Interviewer: The target is a DUF2777 domain-containing protein from Bacillaceae, possibly just one domain of it: MQFKHRSQLFQKQPRAFTIGAIEEINDEWVFFDDETDEAFLLDDLIDEDFEISINEEWIPATLKSGNILIQHSKKKKLQNGDILRIQRKLLYSFDSLLKNLSDESFYTLAYLLNTHNFSLYDCLYCHNFLSFQPEDSPSEGVNFIVFDNGDLVCSVYHQFRISTDEQNHRFELTKATGNRYLLTQLS

The starting minibinder is: MDVIDRLIRLLLILIRAESKDEEIRQQARVLRRILRRRDQFSEEAWRMVMIFAIEDLIQQVRSRGDSEESRRAEELLERIRRAVRRS

This is the structural model for those sequences.
């Protein structure tokens, strides 16, 4: 049984947005990630749609010509302490890995992550060996993926064995304590 | 903090400051974030993620050409990779 759309699953994933406050420092807007305390130049993020919190509502916005904010044909200047949220993007290597998975394997991985309080958007690092394999040949290997939910980190070993007749996928989640959780998907 | 971790942090600072390639800078940023979370990894997972991430960065540096900076960065990364494997 297959889910209709992966996009519906992504919409349900926690931490799909990076949330933070902005402050003007030395004539540049700096975005402070609320979870990690990392700072970014807002201009490095302006190619993404974002939302601004106004009266406890998230309002879609686009930054144009520096500090000009356009929202439903309204203009607003950014102010120190404004709270923004920015749609997270998956790492390219992880996005490619997901696109190479069958839907059943994709949902198996998402289920494994979600039951341990991780999100698809928590991917911090992905070594995607699968994307280097020729499509027409049998292949096997291991992908190594790291997730950080802001509280904990986990590692996922993704063992795969792909032949012309079948695909075998094994996902093993390991927490900092060394505890291991295994799911296997045949398709 | 041991000597290997300190060397890696210094190298990542240099790569981020000197590289004009955004993908190399992004990979160095990812590796720095991994280093910040060291206490959240088992020893086995730490060694694996560090080896893989360093190898990825080496491949990116190697693929970007033959400048003196690129050759030096690759050599330093190779020395660090070997040190991580031995630890």
């Amino acid at each position: 049984m297959q889910f209709k759309h992966r996009s519906q699953l992504f919409q349900k994933q926690p931490r799909a947005f990076t949330i933070g406050a902005i402050e003007e420092i030395n004539d540049e807007w700096v975005f402070f990630d609320d979870e990690t305390d990392e700072a970014f130049l807002l201009d490095d993020l302006i190619d993404e749609d974002f939302e601004i919190s106004i009266n406890e509502e998230w309002i879609p916005a686009t930054l144009k010509s520096g500090n000009i904010l356009i929202q439903h044909s309204k203009k607003k200047k950014l102010q120190n302490g404004d709270i923004l949220r920015i749609q997270r993007k998956l790492l390219y290597s992880f996005d490619s890995l997901l696109k190479n998975l069958s839907d059943e394997s994709f949902y198996t991985l998402a289920y494994l992550l979600n039951t341990h309080n991780f999100s698809l958007y928590d991917c911090l690092y992905c070594h995607n060996f699968l994307s280097f394999q020729p499509e027409d040949s049998p292949s096997e290997g291991v992908n190594f993926i790291v997730f950080d939910n802001g509280d904990l980190v986990c590692s996922v070993y993704h063992q795969f064995r792909i032949s012309t007749d079948e695909q075998n996928h094994r996902f093993e989640l390991t927490k900092a304590t060394g505890n291991r959780y295994l799911l296997t998907q045949l398709s | 903090m041991d000597v290997i971790d300190r060397l890696i942090r210094l190298l990542l600072i240099l790569i981020r400051a000197e590289s004009k390639d955004e993908e190399i800078r992004q990979q160095a940023r990812v590796l720095r974030r991994i280093l910040r979370r060291r206490d959240q990894f088992s020893e086995e997972a730490w060694r694996m993620v560090m080896i893989f991430a360093i190898e990825d960065l080496i491949q990116q540096v190697r693929s970007r050409g033959d400048s003196e900076e690129s050759r030096r960065a690759e050599e330093l990364l190779e020395r660090i990779r070997r040190a991580v494997r031995r630890s």

Where does it sit?

Designer: Its second and third helices lie against the target's strands, around Leu124, Tyr125, His127, Phe144, Val146, Asp148 and Val153. All the structures and binding effects here are computed predictions, with no laboratory measurement behind them.

Interviewer: Binder Gln59, in helix 3, has no lasting contact with the target. Is Q59R affinity-enhancing, affinity-reducing or neutral?

Designer: Affinity-enhancing, by prediction, so it becomes the parent sequence. Arg59 grazes target His127 and Phe132, perhaps thanks to its longer reach. Binder Glu23 and Gln26 also engage the target's Leu90 to Tyr92 stretch, so the gain may not be purely local.

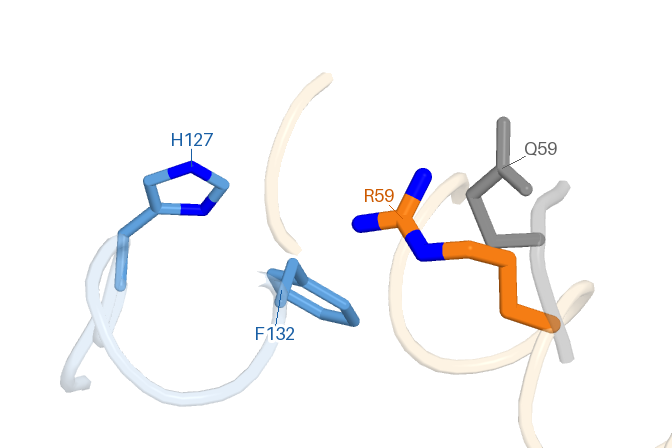
Q59R near target His127 and Phe132, with the old side chain gray, the new one orange and target residues blue. Dashes in these pictures mark polar contacts in a single prediction; some don't hold up in repeat predictions, and the text doesn't count them.

Interviewer: Binder Ile34 rests on target Leu124, and binder Val49 on Tyr125, Phe144 and Val146. Should I worry about I34M+V49A?

Designer: No, binding is predicted to improve, and both carry forward. Met34 spans Leu124 and Tyr125, while Ala49 keeps only Phe144. The contacts with Leu90 to Tyr92 drop away. Flexible methionine may fill space the smaller alanine frees, but neither substitution can be credited alone.

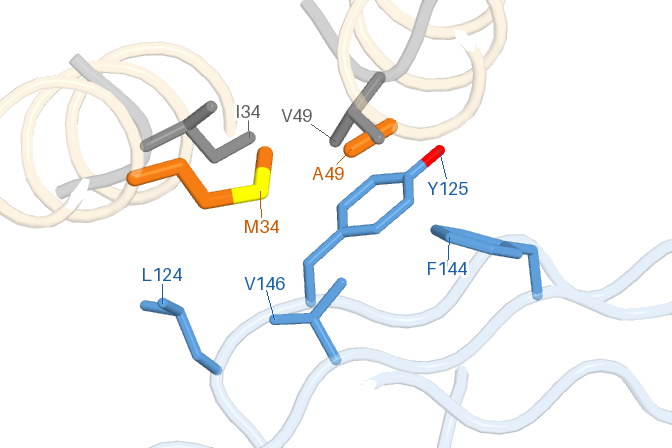
I34M+V49A with target Leu124, Tyr125, Phe144 and Val146.

Interviewer: Binder Arg37 forms a salt bridge with target Asp148, hydrogen-bonds to the Asp151 backbone and touches Val153. How does R37E stack up against the parent sequence?

Designer: Far behind in the prediction, with no reliable bound arrangement. Glutamate puts negative charge near Asp148 and cannot donate that hydrogen bond, which probably explains it.

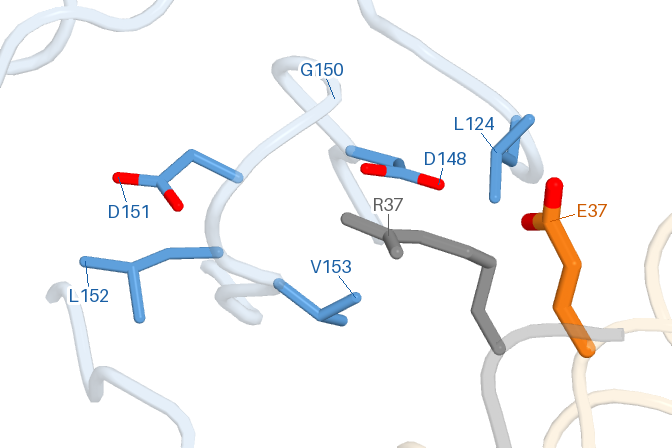
R37E with target Leu124, Asp148, Gly150, Asp151, Leu152 and Val153.

Interviewer: Binder Arg29 brushes target Glu38, and Met34 covers Leu124 and Tyr125. How does R29T+M34V look?

Designer: Very poor: predicted binding collapses, and the binder cannot be placed with confidence. Both replacements are shorter and beta-branched, which may cost reach and helix stability. Their effects cannot be separated.

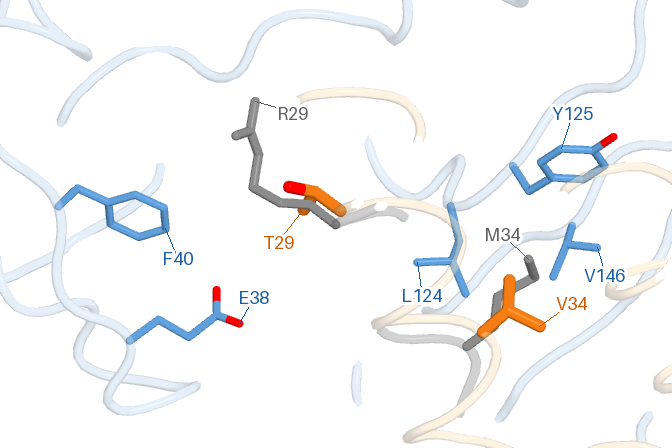
R29T+M34V with target Glu38, Phe40, Leu124, Tyr125 and Val146.

Interviewer: Neither binder Ser19, in a loop, nor Asp39, in helix 2, steadily touches the target. How would you categorise S19A+D39P?

Designer: Strongly affinity-reducing in the model, with no dependable docking. Lost side-chain contacts cannot explain it. Proline may distort the helix near Arg37, though that substitution is not isolated.

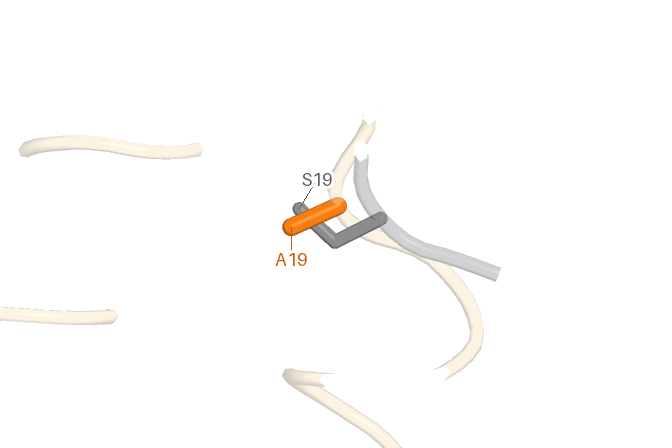
S19A laid onto the earlier design's pose, with no target residue close enough to draw.

Interviewer: Binder Leu10, in helix 1, is off the interface, and Ala45 just grazes target Phe144 and Ser155. Could L10Q+A45L wreck binding?

Designer: It is expected to enhance it, and this mutant is the new parent sequence. Leu45 packs against Phe144, while Gln10 stays clear of the target. Binder Glu22 and Glu23 meet Tyr92, and Gln26 meets Leu91, although Arg37 gives up Asp151 and Val153. More hydrophobic cover on Phe144 is a plausible reason, but the substitutions come as a pair.

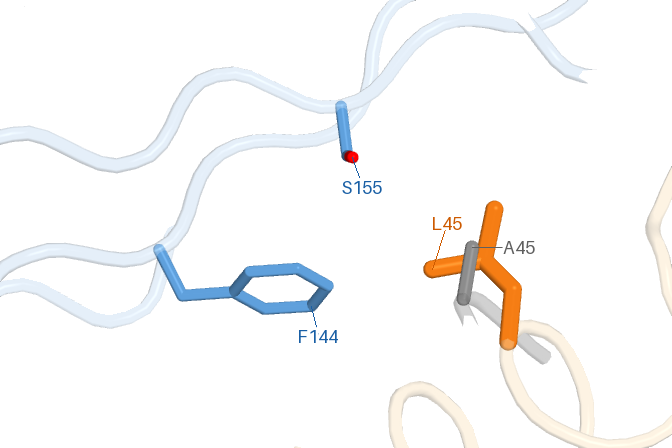
A45L with target Phe144 and Ser155.

Interviewer: Binder Gln26 now lies on target Leu91 and Tyr92 and hydrogen-bonds to the Tyr92 backbone. Binder Met48 lies on Phe144. Where does Q26E+M48K stand?

Designer: Roughly level in predicted binding, so the parent sequence stays. Glu26 keeps the same contacts. Lys48 retains Phe144, presumably through its hydrocarbon stem, and adds a hydrogen bond to target Tyr157. Small losses elsewhere may offset that.

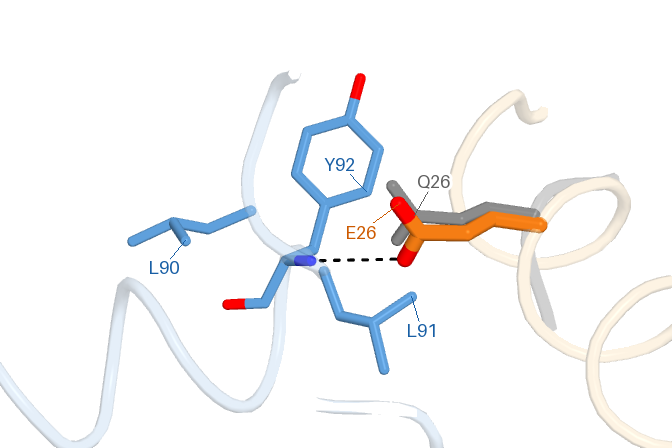
Q26E with target Leu90, Leu91 and Tyr92.

Interviewer: Starting from that same Gln26 on target Leu91 and Tyr92, how does Q26N look?

Designer: Poor; modelled binding deteriorates. Asn26 only brushes target Phe40, and binder Glu22, Glu23 and Val30 also lose their hold on Leu91 or Tyr92. Asparagine is one carbon shorter than glutamine or glutamate, so length seems to matter here.

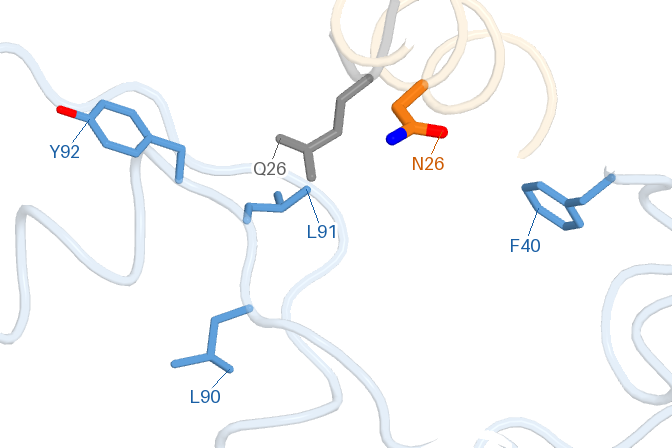
Q26N with target Phe40, Leu90, Leu91 and Tyr92.

Interviewer: Binder Arg37 now pairs with target Asp148 and the Gly150 backbone. Binder Phe52 sits on Tyr125 and Phe144, with a backbone hydrogen bond to Tyr125. Which category fits R37Q+F52V?

Designer: Predicted to be sharply affinity-reducing, with no convincing complex. Glutamine cannot form the salt bridge, and valine offers much less surface to the aromatic rings. Either could be responsible.

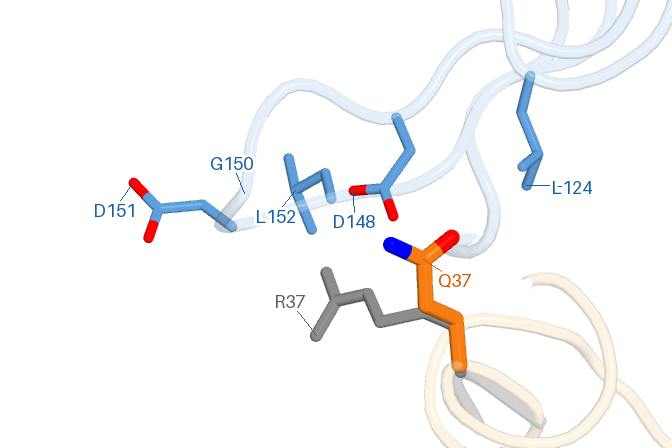
R37Q laid onto the earlier design's pose, with target Leu124, Asp148, Gly150, Asp151 and Leu152.

Interviewer: Binder Phe41, in a loop, nestles against target Leu124, Val146 and Val153. Binder Ala53 touches Tyr125 and hydrogen-bonds to it through the backbone. Is F41W+A53G cause for concern?

Designer: Yes, binding is predicted to worsen greatly, and the binder's position becomes uncertain. Tryptophan may be too large for that patch, while glycine removes a methyl group and may loosen helix 3. The blame cannot be divided.

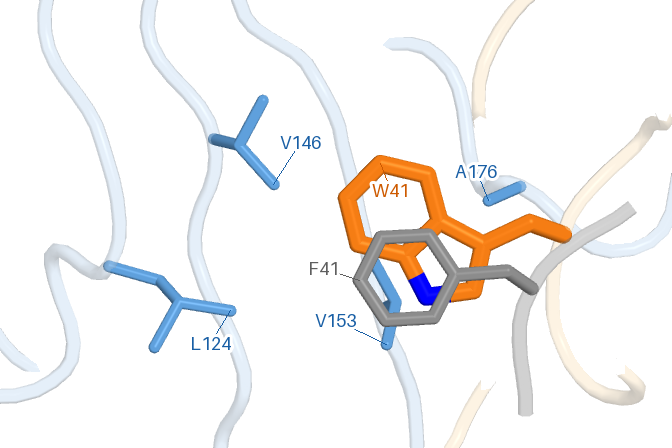
F41W with target Leu124, Val146, Val153 and Ala176.

Interviewer: Binder Val30 contacts target Leu91 and Tyr125, and Arg59 now rests on Phe132. How does V30F+R59K compare?

Designer: It is modelled far behind the parent sequence. Phe30 leaves Leu91 and lies on Leu124, Tyr125 and Val146, while Lys59 has no stable partner. Binder Glu22 and Gln26 lose Tyr92. The bulky ring may shift helix 2, but losing the arginine could matter too.

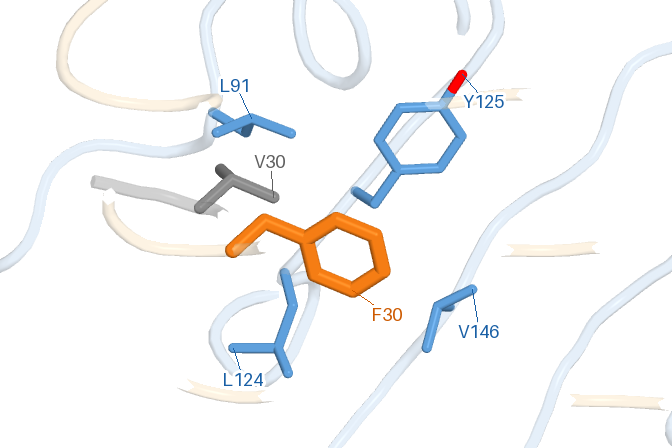
V30F with target Leu91, Leu124, Tyr125 and Val146.

Interviewer: Back to binder Arg37, held by target Asp148 and the Gly150 backbone. What is the outlook for R37H?

Designer: Very poor, with much weaker binding expected. His37 hardly reaches Asp148. Histidine is shorter and mostly uncharged at neutral pH. Together with the glutamate and glutamine mutants, this suggests the position needs a long, positive side chain.

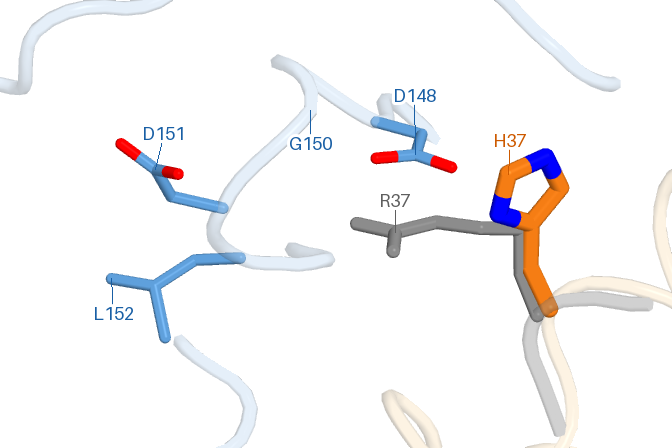
R37H with target Asp148, Gly150, Asp151 and Leu152.

Interviewer: Binder Arg32 only skims target Glu38. How do you classify R32H?

Designer: Affinity-neutral by prediction, and it is not kept. His32 skims Glu38 as well, so this peripheral contact probably contributes little.

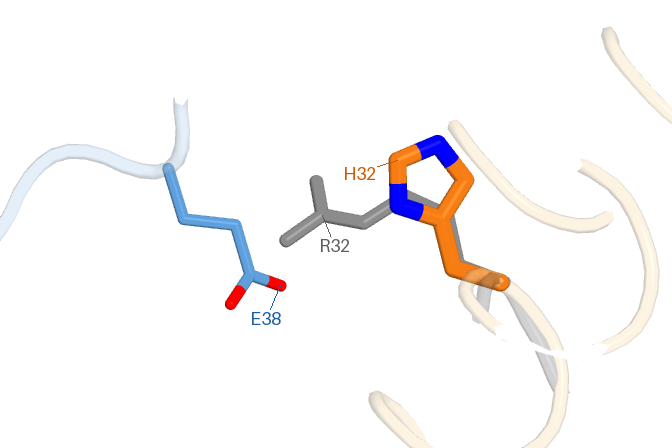
R32H beside target Glu38.

Interviewer: Take that Arg32 near target Glu38, and binder Phe52 on Tyr125 and Phe144. Might R32E+F52M spoil binding?

Designer: No, it seems to leave predicted binding alone, and the parent sequence stands. Glu32 has no persistent contact. Met52 preserves the packing and backbone hydrogen bond and adds target His127, though binder Ala49 loses Phe144. A long hydrophobic chain can apparently stand in for the ring.

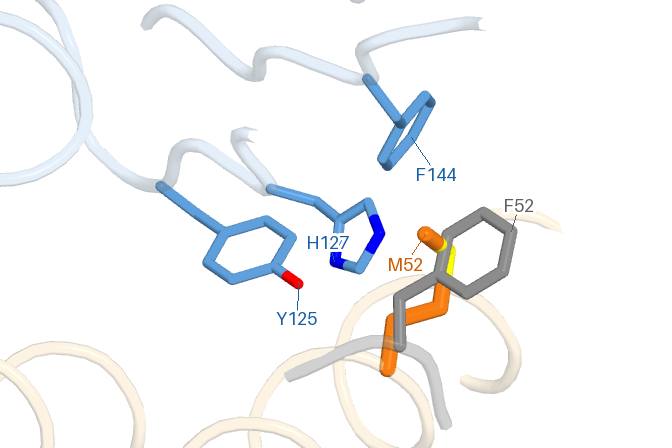
F52M with target Tyr125, His127 and Phe144.

Interviewer: Binder Gln26 has target Leu91, Tyr92 and the backbone hydrogen bond. How does Q26E alone stack up?

Designer: About level in the model, so it is not adopted. Glu26 keeps Leu91 and the hydrogen bond, though it no longer packs on Tyr92. That again suggests length matters more than charge here.

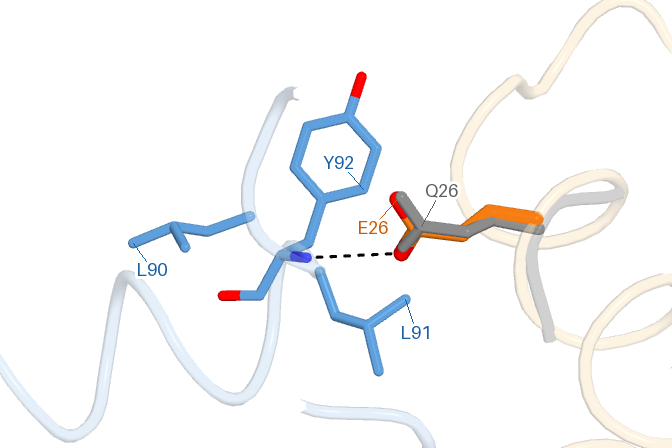
Q26E with target Leu90, Leu91 and Tyr92.

Interviewer: Which design is best overall?

Designer: The one carrying L10Q+I34M+A45L+V49A+Q59R, predicted to bind far better than the start, with a confidently modelled interface: MDVIDRLIRQLLILIRAESKDEEIRQQARVLRRMLRRRDQFSEELWRMAMIFAIEDLIRQVRSRGDSEESRRAEELLERIRRAVRRS

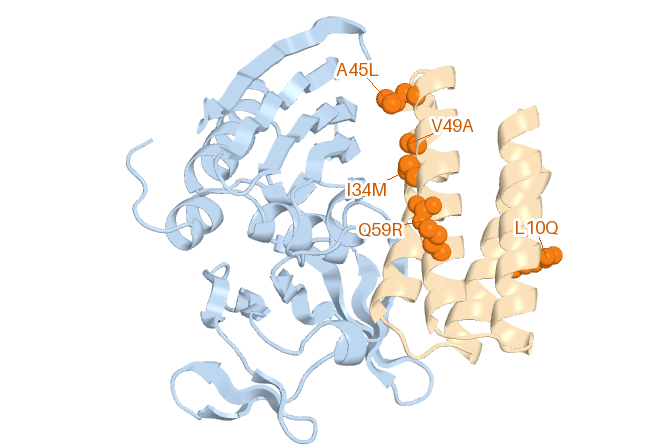
The whole final complex, with the target pale blue, the binder pale orange and side chains that differ from the start as orange spheres.

Interviewer: What does this target want from a binder?

Designer: The predictions favor arginine at binder position 37, facing target Asp148, beside broad hydrophobic cover of Leu124, Tyr125, Phe144, Val146 and Val153. Binder Val30, Met34, Phe41, Leu45, Ala49, Phe52 and Ala53 supply that cover, and methionine appears acceptable at 52. Binder Asp56 hydrogen-bonds to Tyr125 and His127. At the edges, they favor glutamine or glutamate at 26 for target Leu91 and Tyr92, and arginine at 59 near Phe132. Position 32 looks tolerant.

The clearest things to avoid are replacing Arg37 and shortening residue 26. Paired substitutions also caution, less conclusively, against larger rings at 30 or 41, valine at 34 or 52, and proline or glycine within the binding helices.